Client: The target is UPF0102 protein BHV63_08070 from Rikenellaceae, possibly a single domain of it: MSRTGELGAAGEELAVAWLRAHGFIIMDRNWRMGRYELDIVAARGDRVHFVEVKLRREGGLTRPEEAMTPAKGRALLRAANCYIETCGVMLDCQIDLIAVEYAPDGSTEVRYVPDAVTLRW

The starting binder is a nanobody, numbered sequentially along its chain: QVQLVESGGGLVQAGGSLRLSCTASGRTSSIGTVAWFRQAPGKERDRVSAILFSVGYTWYHDSVKGRFTISRDNAKNTVYLQMNSLKPEDTAVYYCAAKLRSRRIDVSGTVYWGQGTQVTVSS

This is the structural model for those sequences.
């Protein structure tokens, strides 16, 4: 496994741990259908959350919206809709972002950005 | 196509219990979610509870949490709503609804509704 792959896998595990600690139940991880990809699908309350995980090293995100470009947002909306229809979801949905920052000393910070892309149901 | 038939409604005194059943027939293997809704006279239809079949995730509206339990018997193609500690405010027609998984990504899955079953809670 490459160094980038190891950091990616570790970052996703931190995001999952954070979600579970905050009352989310994990529905799917690394979901793929054709060209569509979703990092984490989770449920809490009356909502299904499509959570994009953004990994960064020193000098990471300065604002939540900078991590979600319009093109990436559109791709996530399409993937989320694909999930909703192929799994028959009848709950409200939203797309969130988790940013995982690795500091030089090995420490990590997890930042949750709810509703990072508007998803119309 | 899926057909949904609710049963188990009736008249019950406050504090009592009822179990509603939603039995599905037809292409039931394609169901992704079943939800219970209720509609009181002159009110909008409100979602009361839901179960997502993929992982068994259940949800309850705050007004019924702790009193109602949704469950599934896959062998009988039936979803139940166990309603305990009933209150007059629970009086409504109860509907089950099922959203199918779609085989075609560009086509929204159809939501099917049952005919409804009346629940009346007297004081």
């Amino acid at each position: 496994m490459s160094r980038t792959g190891e950091l990616g896998a570790a970052g996703e595990e931190l995001a999952v741990a954070w979600l579970r600690a905050h009352g989310f139940i994990i529905m799917d991880r690394n979901w793929r259908m054709g060209r569509y990809e979703l990092d984490i699908v989770a449920a809490r309350g009356d909502r299904v959350h499509f959570v994009e995980v953004k990994l960064r090293r020193e000098g990471g995100l300065t604002r939540p919206e900078e991590a979600m470009t319009p093109a990436k947002g559109r791709a996530l909306l399409r993937a989320a809709n694909c999930y909703i229809e192929t799994c028959g979801v009848m709950l409200d949905c939203q797309i969130d972002l988790i940013a995982v920052e690795y500091a030089p000393d090995g420490s990590t910070e997890v930042r949750y950005v709810p509703d990072a892309v508007t998803l119309r149901w | 196509q899926v057909q949904l038939v609710e049963s188990g409604g009736g008249l019950v005194q406050a504090g009592g219990s009822l179990r509603l059943s939603c039995t599905a027939s037809g292409r039931t293997s394609s169901i992704g979610t079943v939800a219970w809704f209720r509609q009181a006279p002159g009110k909008e239809r409100d979602r009361v509870s839901a179960i997502l079949f993929s992982v068994g995730y259940t949800w309850y509206h705050d007004s019924v949490k702790g009193r109602f339990t949704i469950s599934r018997d896959n062998a009988k193609n039936t979803v139940y709503l166990q309603m305990n500690s009933l209150k007059p405010e629970d009086t409504a027609v109860y509907y089950c609804a099922a959203k199918l998984r779609s085989r075609r990504i560009d086509v929204s899955g159809t939501v099917y509704w049952g005919q409804g079953t009346q629940v009346t809670v007297s004081s």

Where does it sit?

Consultant: In the model, CDR2 covers the target's strand residues I25, M27, A43 and R44 and reaches loop residues G45 and D46. CDR1 and CDR3 meet the target loop from G88 to L91, and CDR3 also lies against the helix from C82 to C87. Every structure and every effect on binding here comes from computation, not experiment. Each trial is compared with the reference, the best design so far.

Client: What happens in the first trial, T33V with S108N?

Consultant: Binder T33, in CDR1, hydrogen-bonds to the backbone of target G88 and M90 and rests against M90. Binder S108, in CDR3, only grazes target E85. The pair is predicted to be severely damaging, leaving no reliable binding mode. Valine resembles threonine in shape but lacks its hydroxyl, a plausible cause, though S108N could contribute.

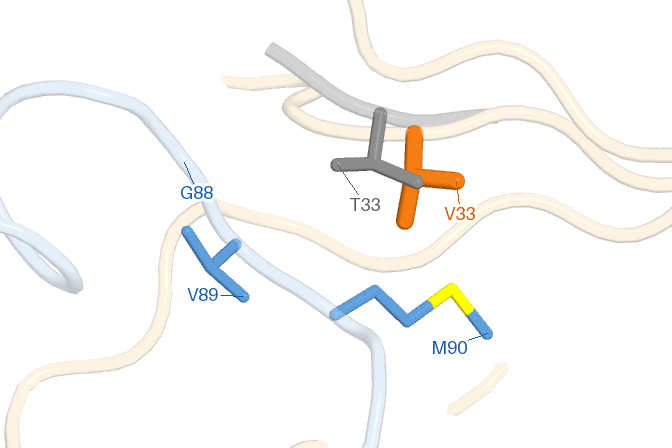
T33V near target G88, V89 and M90, with the old side chain gray, the new one orange and target residues blue. Throughout, dashed lines are the polar contacts of just the one model drawn; the discussion ignores those that don't recur across predictions.

Client: And G32S with L52W?

Consultant: Binder G32 brushes target C87 and G88, while L52, in CDR2, lies against target M27 and L91. This is a far poorer predicted binder, with no dependable placement. Tryptophan may be too bulky for that hydrophobic patch, or position 32 may need glycine's flexibility.

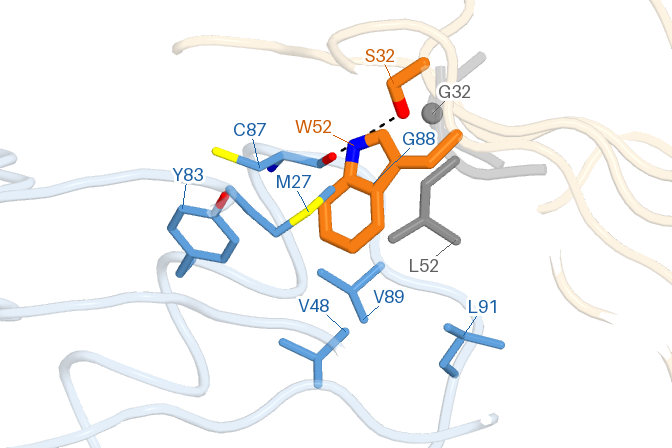
L52W and G32S with target M27, C87, G88 and L91.

Client: What about K99V alone?

Consultant: Binder K99, in CDR3, forms a salt bridge with target E85, lies along G88 and M90, and hydrogen-bonds to the V89 backbone. The change is predicted to be highly damaging, and the complex becomes uncertain. Valine has neither the reach nor the charge, so lysine probably ties the target's helix and loop to the binder.

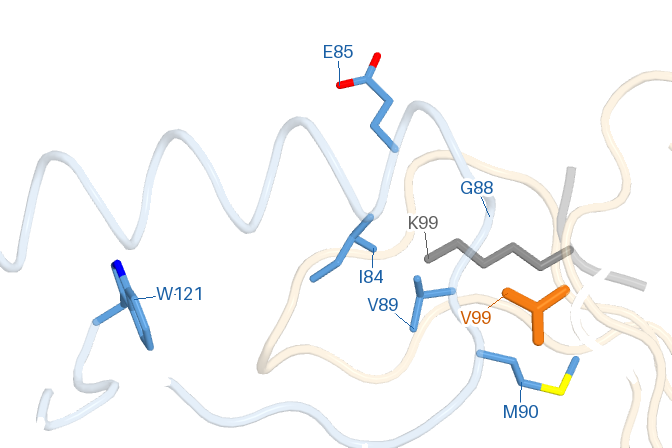
K99V beside target E85, G88, V89 and M90.

Client: How does G32N with V111L fare?

Consultant: Binder G32 skims target C87 and G88, and V111, in CDR3, skims M90. The variant underperforms in silico. Binder N32 hydrogen-bonds to the target's C87 backbone, L111 meets M90, and S102 and S108 gain contacts with the helix. However, binder T33 loses hydrogen bonds to target G88 and M90, which may outweigh those gains.

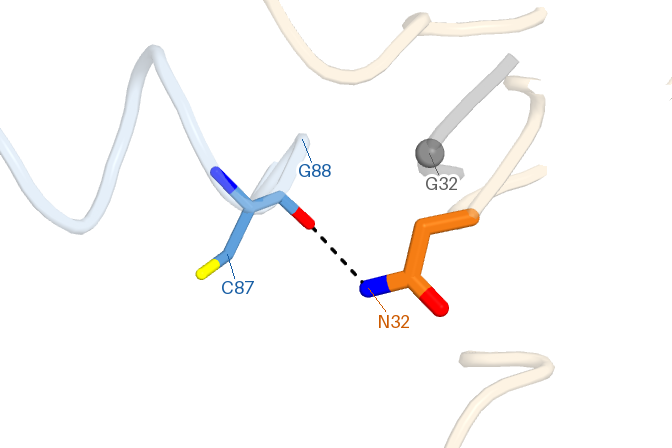
G32N beside target C87 and G88.

Client: What does Y57K do?

Consultant: Binder Y57, in CDR2, spreads over target I25, A43, R44 and L91 and hydrogen-bonds to the G45 backbone. The variant underperforms badly in silico and has no trustworthy docked position. Lysine probably cannot replace the ring's broad surface, and its charge may sit poorly near target R44.

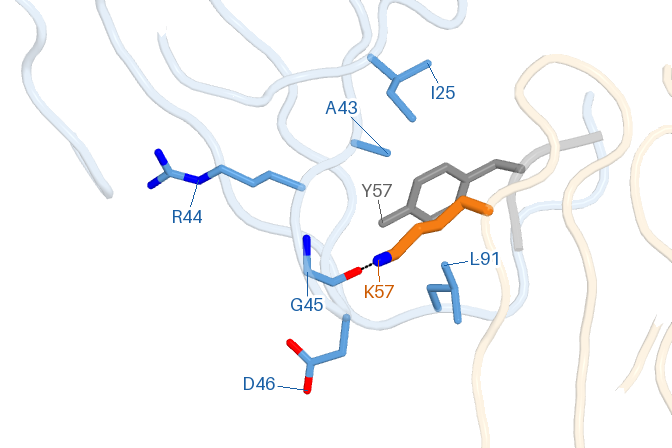
Y57K with target I25, A43, R44, G45 and L91.

Client: And G32D with S102D?

Consultant: Binder G32 lies at the edge of target C87 and G88. S102, in CDR3, sits against target E85, with a hydrogen bond between their backbones. The result is a much poorer predicted binder, whose placement is unresolved. Aspartate may repel E85, although G32D could also be responsible.

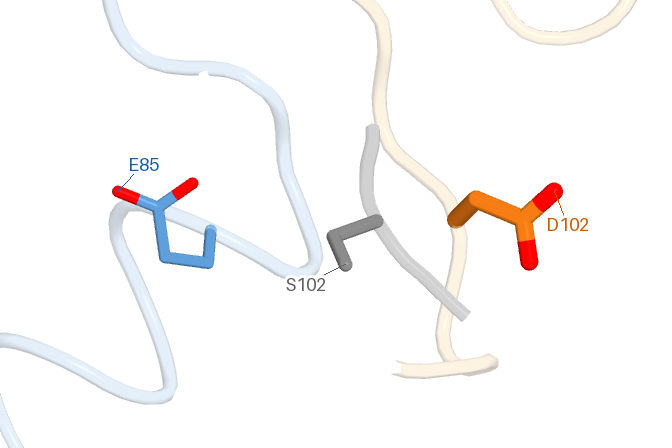
S102D near target E85, with the variant laid onto the earlier design's pose.

Client: What of G32W with K99H?

Consultant: These replace the binder glycine near target C87 and G88 and the lysine bridging to target E85. Together they are predicted to be very damaging, and no credible complex emerges. Histidine is shorter and mostly neutral, so it likely fails to replace the salt bridge. Tryptophan may add crowding.

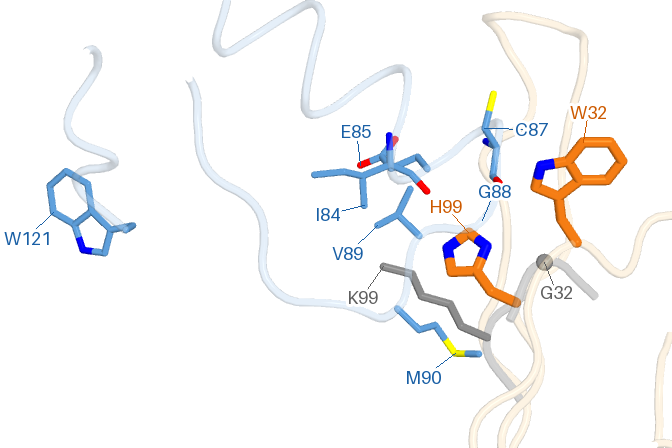
K99H and G32W with target E85, C87, G88 and M90.

Client: How about R101K?

Consultant: Binder R101, in CDR3, leans on target T86 and C87 at the helix's end. The change is predicted to be advantageous and enters the reference. Lysine keeps the positive charge and touches the same residues, so the contacts don't explain the gain.

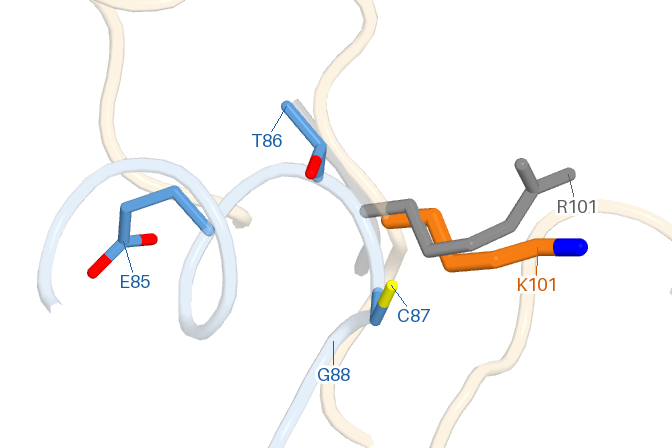
R101K beside target T86 and C87.

Client: And L100W with S108K?

Consultant: Both are in the binder's CDR3, where L100 grazes target E85 and G88, and S108 grazes E85. The pair outperforms the reference in silico, and both changes carry forward. Binder W100 remains peripheral, but K108 now rests against target E85, where a positive charge plausibly helps. Binder V111 also settles against target M90, while Y57 loses touch with L91. This trial cannot apportion the credit.

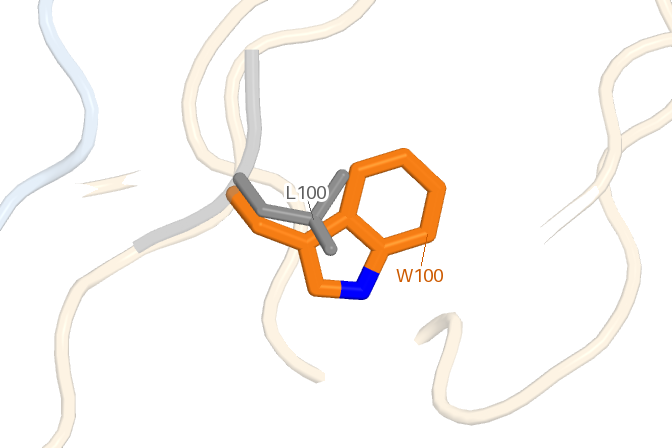
L100W, with no target residue close enough to be drawn.

Client: What happens with I105L?

Consultant: Binder I105, in CDR3, nestles against target M33, Y36 and C82. The change is predicted to be tolerated, with no clear gain, so the reference stands. Leucine retains only the M33 contact, suggesting that the exact fit here matters little.

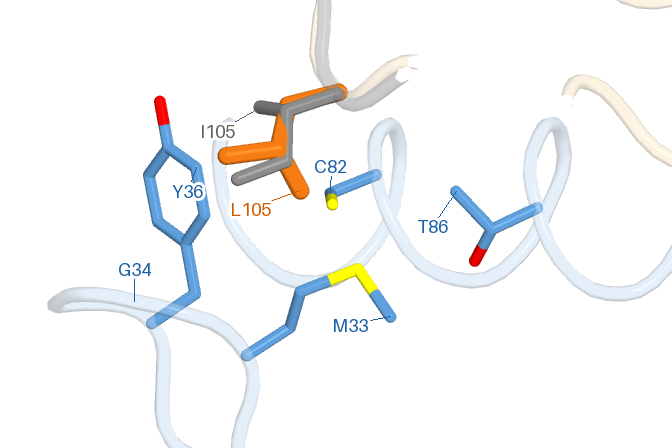
I105L with target M33, Y36 and C82.

Client: And K99V with S102L?

Consultant: Both binder residues engage target E85, K99 by a salt bridge and S102 by close contact and a backbone hydrogen bond. The variant falls far short of the reference in silico, with no convincing binding mode. K99V was comparably damaging in the earlier prediction, so little can be inferred about leucine.

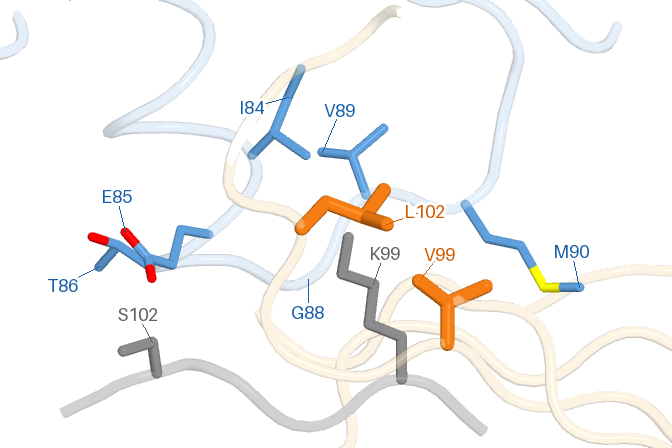
K99V and S102L with target E85, T86, G88 and M90.

Client: What about G56D with W59T?

Consultant: In the binder's CDR2, G56 has no lasting target contact, and W59 lies on target G45 and D46. This is a better predicted binder and becomes the reference. Binder T59 hydrogen-bonds to target D46 and the G45 backbone, and touches D46 and L91. A small hydroxyl side chain may suit this polar turn better than a large ring. Binder D56 makes no steady contact, but an indirect contribution remains possible.

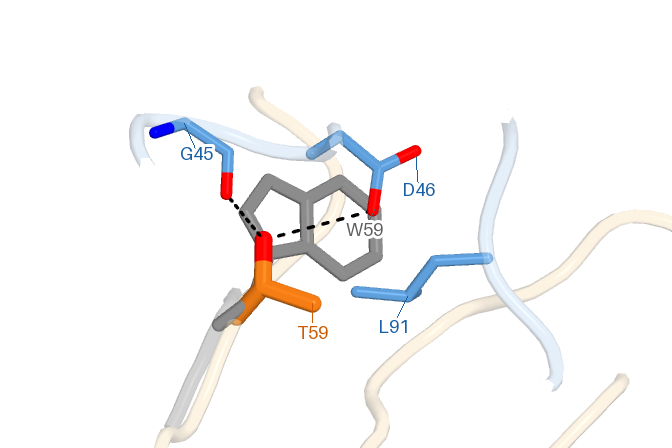
W59T with target G45, D46 and L91.

Client: How do Y57L and K108D fare?

Consultant: Binder Y57 covers target I25, A43 and R44 and bonds to the G45 backbone, while K108 lies against target E85. The combination is predicted to be strongly damaging, and the binder's position becomes doubtful. Leucine lacks the ring and hydroxyl, and aspartate puts a negative charge near E85. Either could account for it.

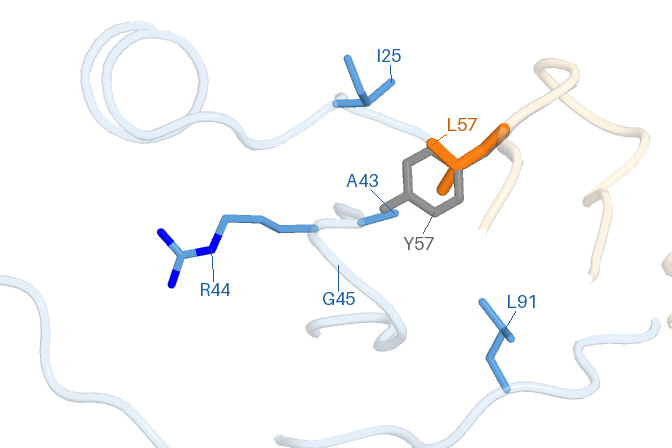
Y57L near target I25, A43, R44 and G45, with the variant laid onto the earlier design's pose.

Client: And V107E?

Consultant: Binder V107, in CDR3, has only glancing contact with target E85. The variant performs about equally in silico and is not kept. Glutamate stays just as marginal, probably too far from E85 for repulsion to matter.

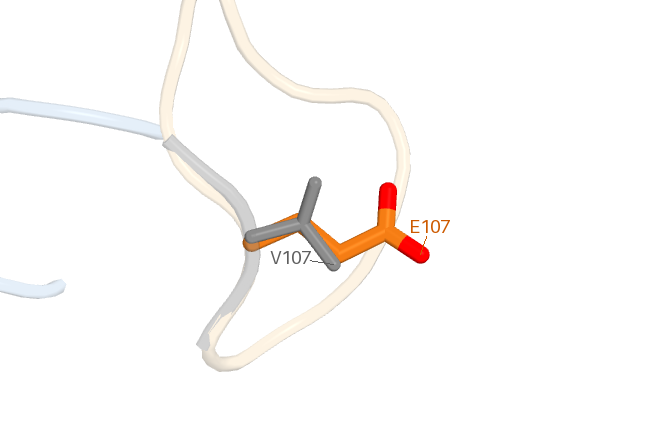
V107E, with no target residue near enough to be drawn.

Client: What of Y57R with K99P?

Consultant: These replace the binder tyrosine over target I25, A43 and R44 and the lysine paired with target E85. The variant is a far poorer predicted binder, without a reliable arrangement. Arginine may repel target R44, while proline removes the charge and constrains the backbone. Both positions have already proved sensitive to lone changes in the predictions.

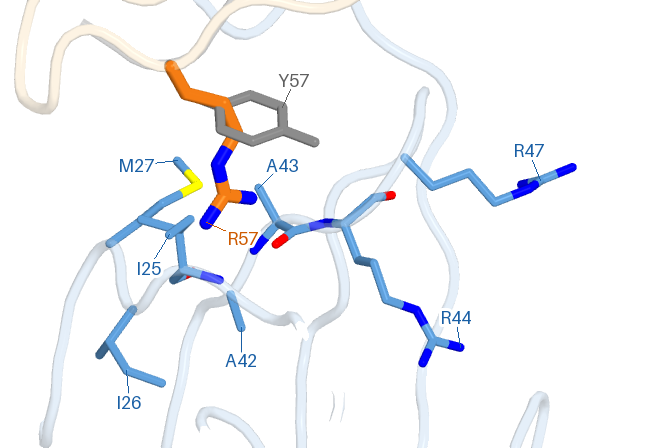
Y57R near target I25, M27, A43 and R44, with the variant laid onto the earlier design's pose.

Client: And G32N with T33F?

Consultant: Binder G32 borders target C87 and G88, and T33 hydrogen-bonds to the G88 and M90 backbone. The pair underperforms heavily in silico, and no well-defined complex remains. An earlier variant with N32 still docked, so suspicion falls on phenylalanine, which adds bulk and removes the hydroxyl.

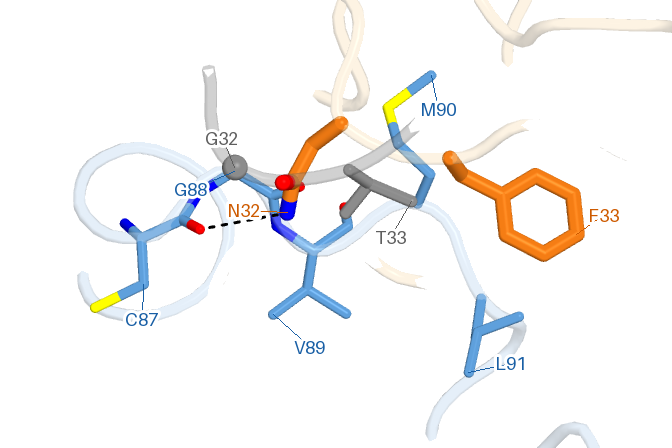
T33F and G32N with target C87, G88, V89 and M90.

Client: What does W100L do?

Consultant: It restores the original binder residue where W100 brushes target E85 and G88. The reversal is predicted to be damaging, so tryptophan stays. Leucine makes the same faint contacts, and binder F37 gains one with target M90, which doesn't explain the loss. Tryptophan does contribute in this background, perhaps by supporting the shape of CDR3.

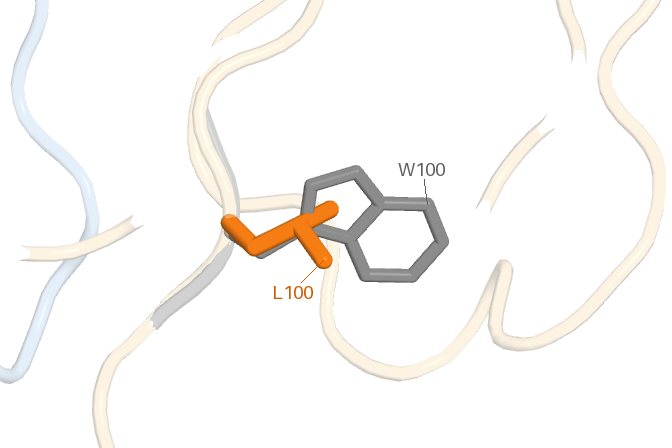
W100L, with no target residue close enough to be drawn.

Client: And L52I?

Consultant: Binder L52 now rests on target M27, V89 and L91. The change is predicted to be tolerated, but no better, and is not adopted. Isoleucine keeps M27 and L91 and loses V89, while binder F37 picks up target M90. Similar size and hydrophobicity seem sufficient here.

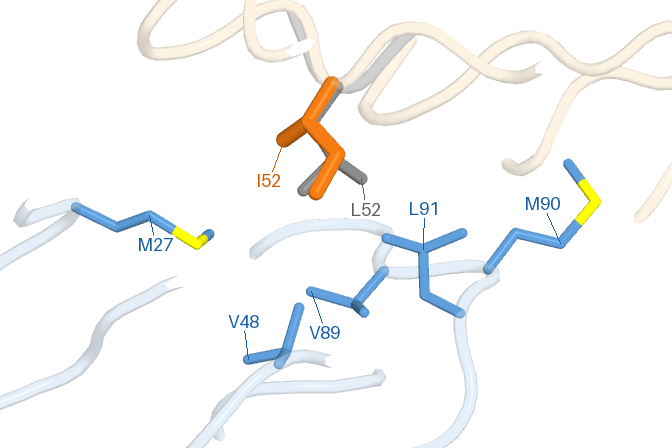
L52I with target M27, V89 and L91.

Client: Which design is best overall?

Consultant: The one carrying G56D, W59T, L100W, R101K and S108K, a far better predicted binder than the start, with a confidently modelled interface: QVQLVESGGGLVQAGGSLRLSCTASGRTSSIGTVAWFRQAPGKERDRVSAILFSVDYTTYHDSVKGRFTISRDNAKNTVYLQMNSLKPEDTAVYYCAAKWKSRRIDVKGTVYWGQGTQVTVSS

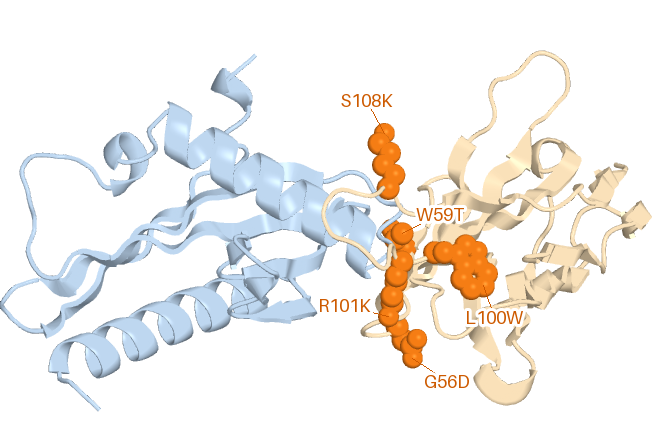
The final complex, with the target pale blue, the binder pale orange and side chains that differ from the start as orange spheres.

Client: So what does this target want from a binder?

Consultant: The predictions most clearly favor lysine at binder position 99, reaching target E85 and the V89 backbone, and tyrosine at 57, covering target I25, A43 and R44. They also favor threonine at 33 for hydrogen bonds to the target's G88 to M90 loop, though that evidence comes from paired changes.

Around those anchors, they favor a medium-sized hydrophobic side chain at binder 52, tryptophan at 100 and lysine at 101. Threonine at 59, facing target G45 and D46, and lysine at 108, facing E85, each belong to a favorable pair. Binder positions 105 and 107 allow some latitude.

They argue against replacing binder K99, Y57 or T33 and, less certainly, against bulk at 52 or acidic side chains at 102 and 108. Glycine is the safer choice at 32, since every variant altering it fares worse in silico, although always alongside another change.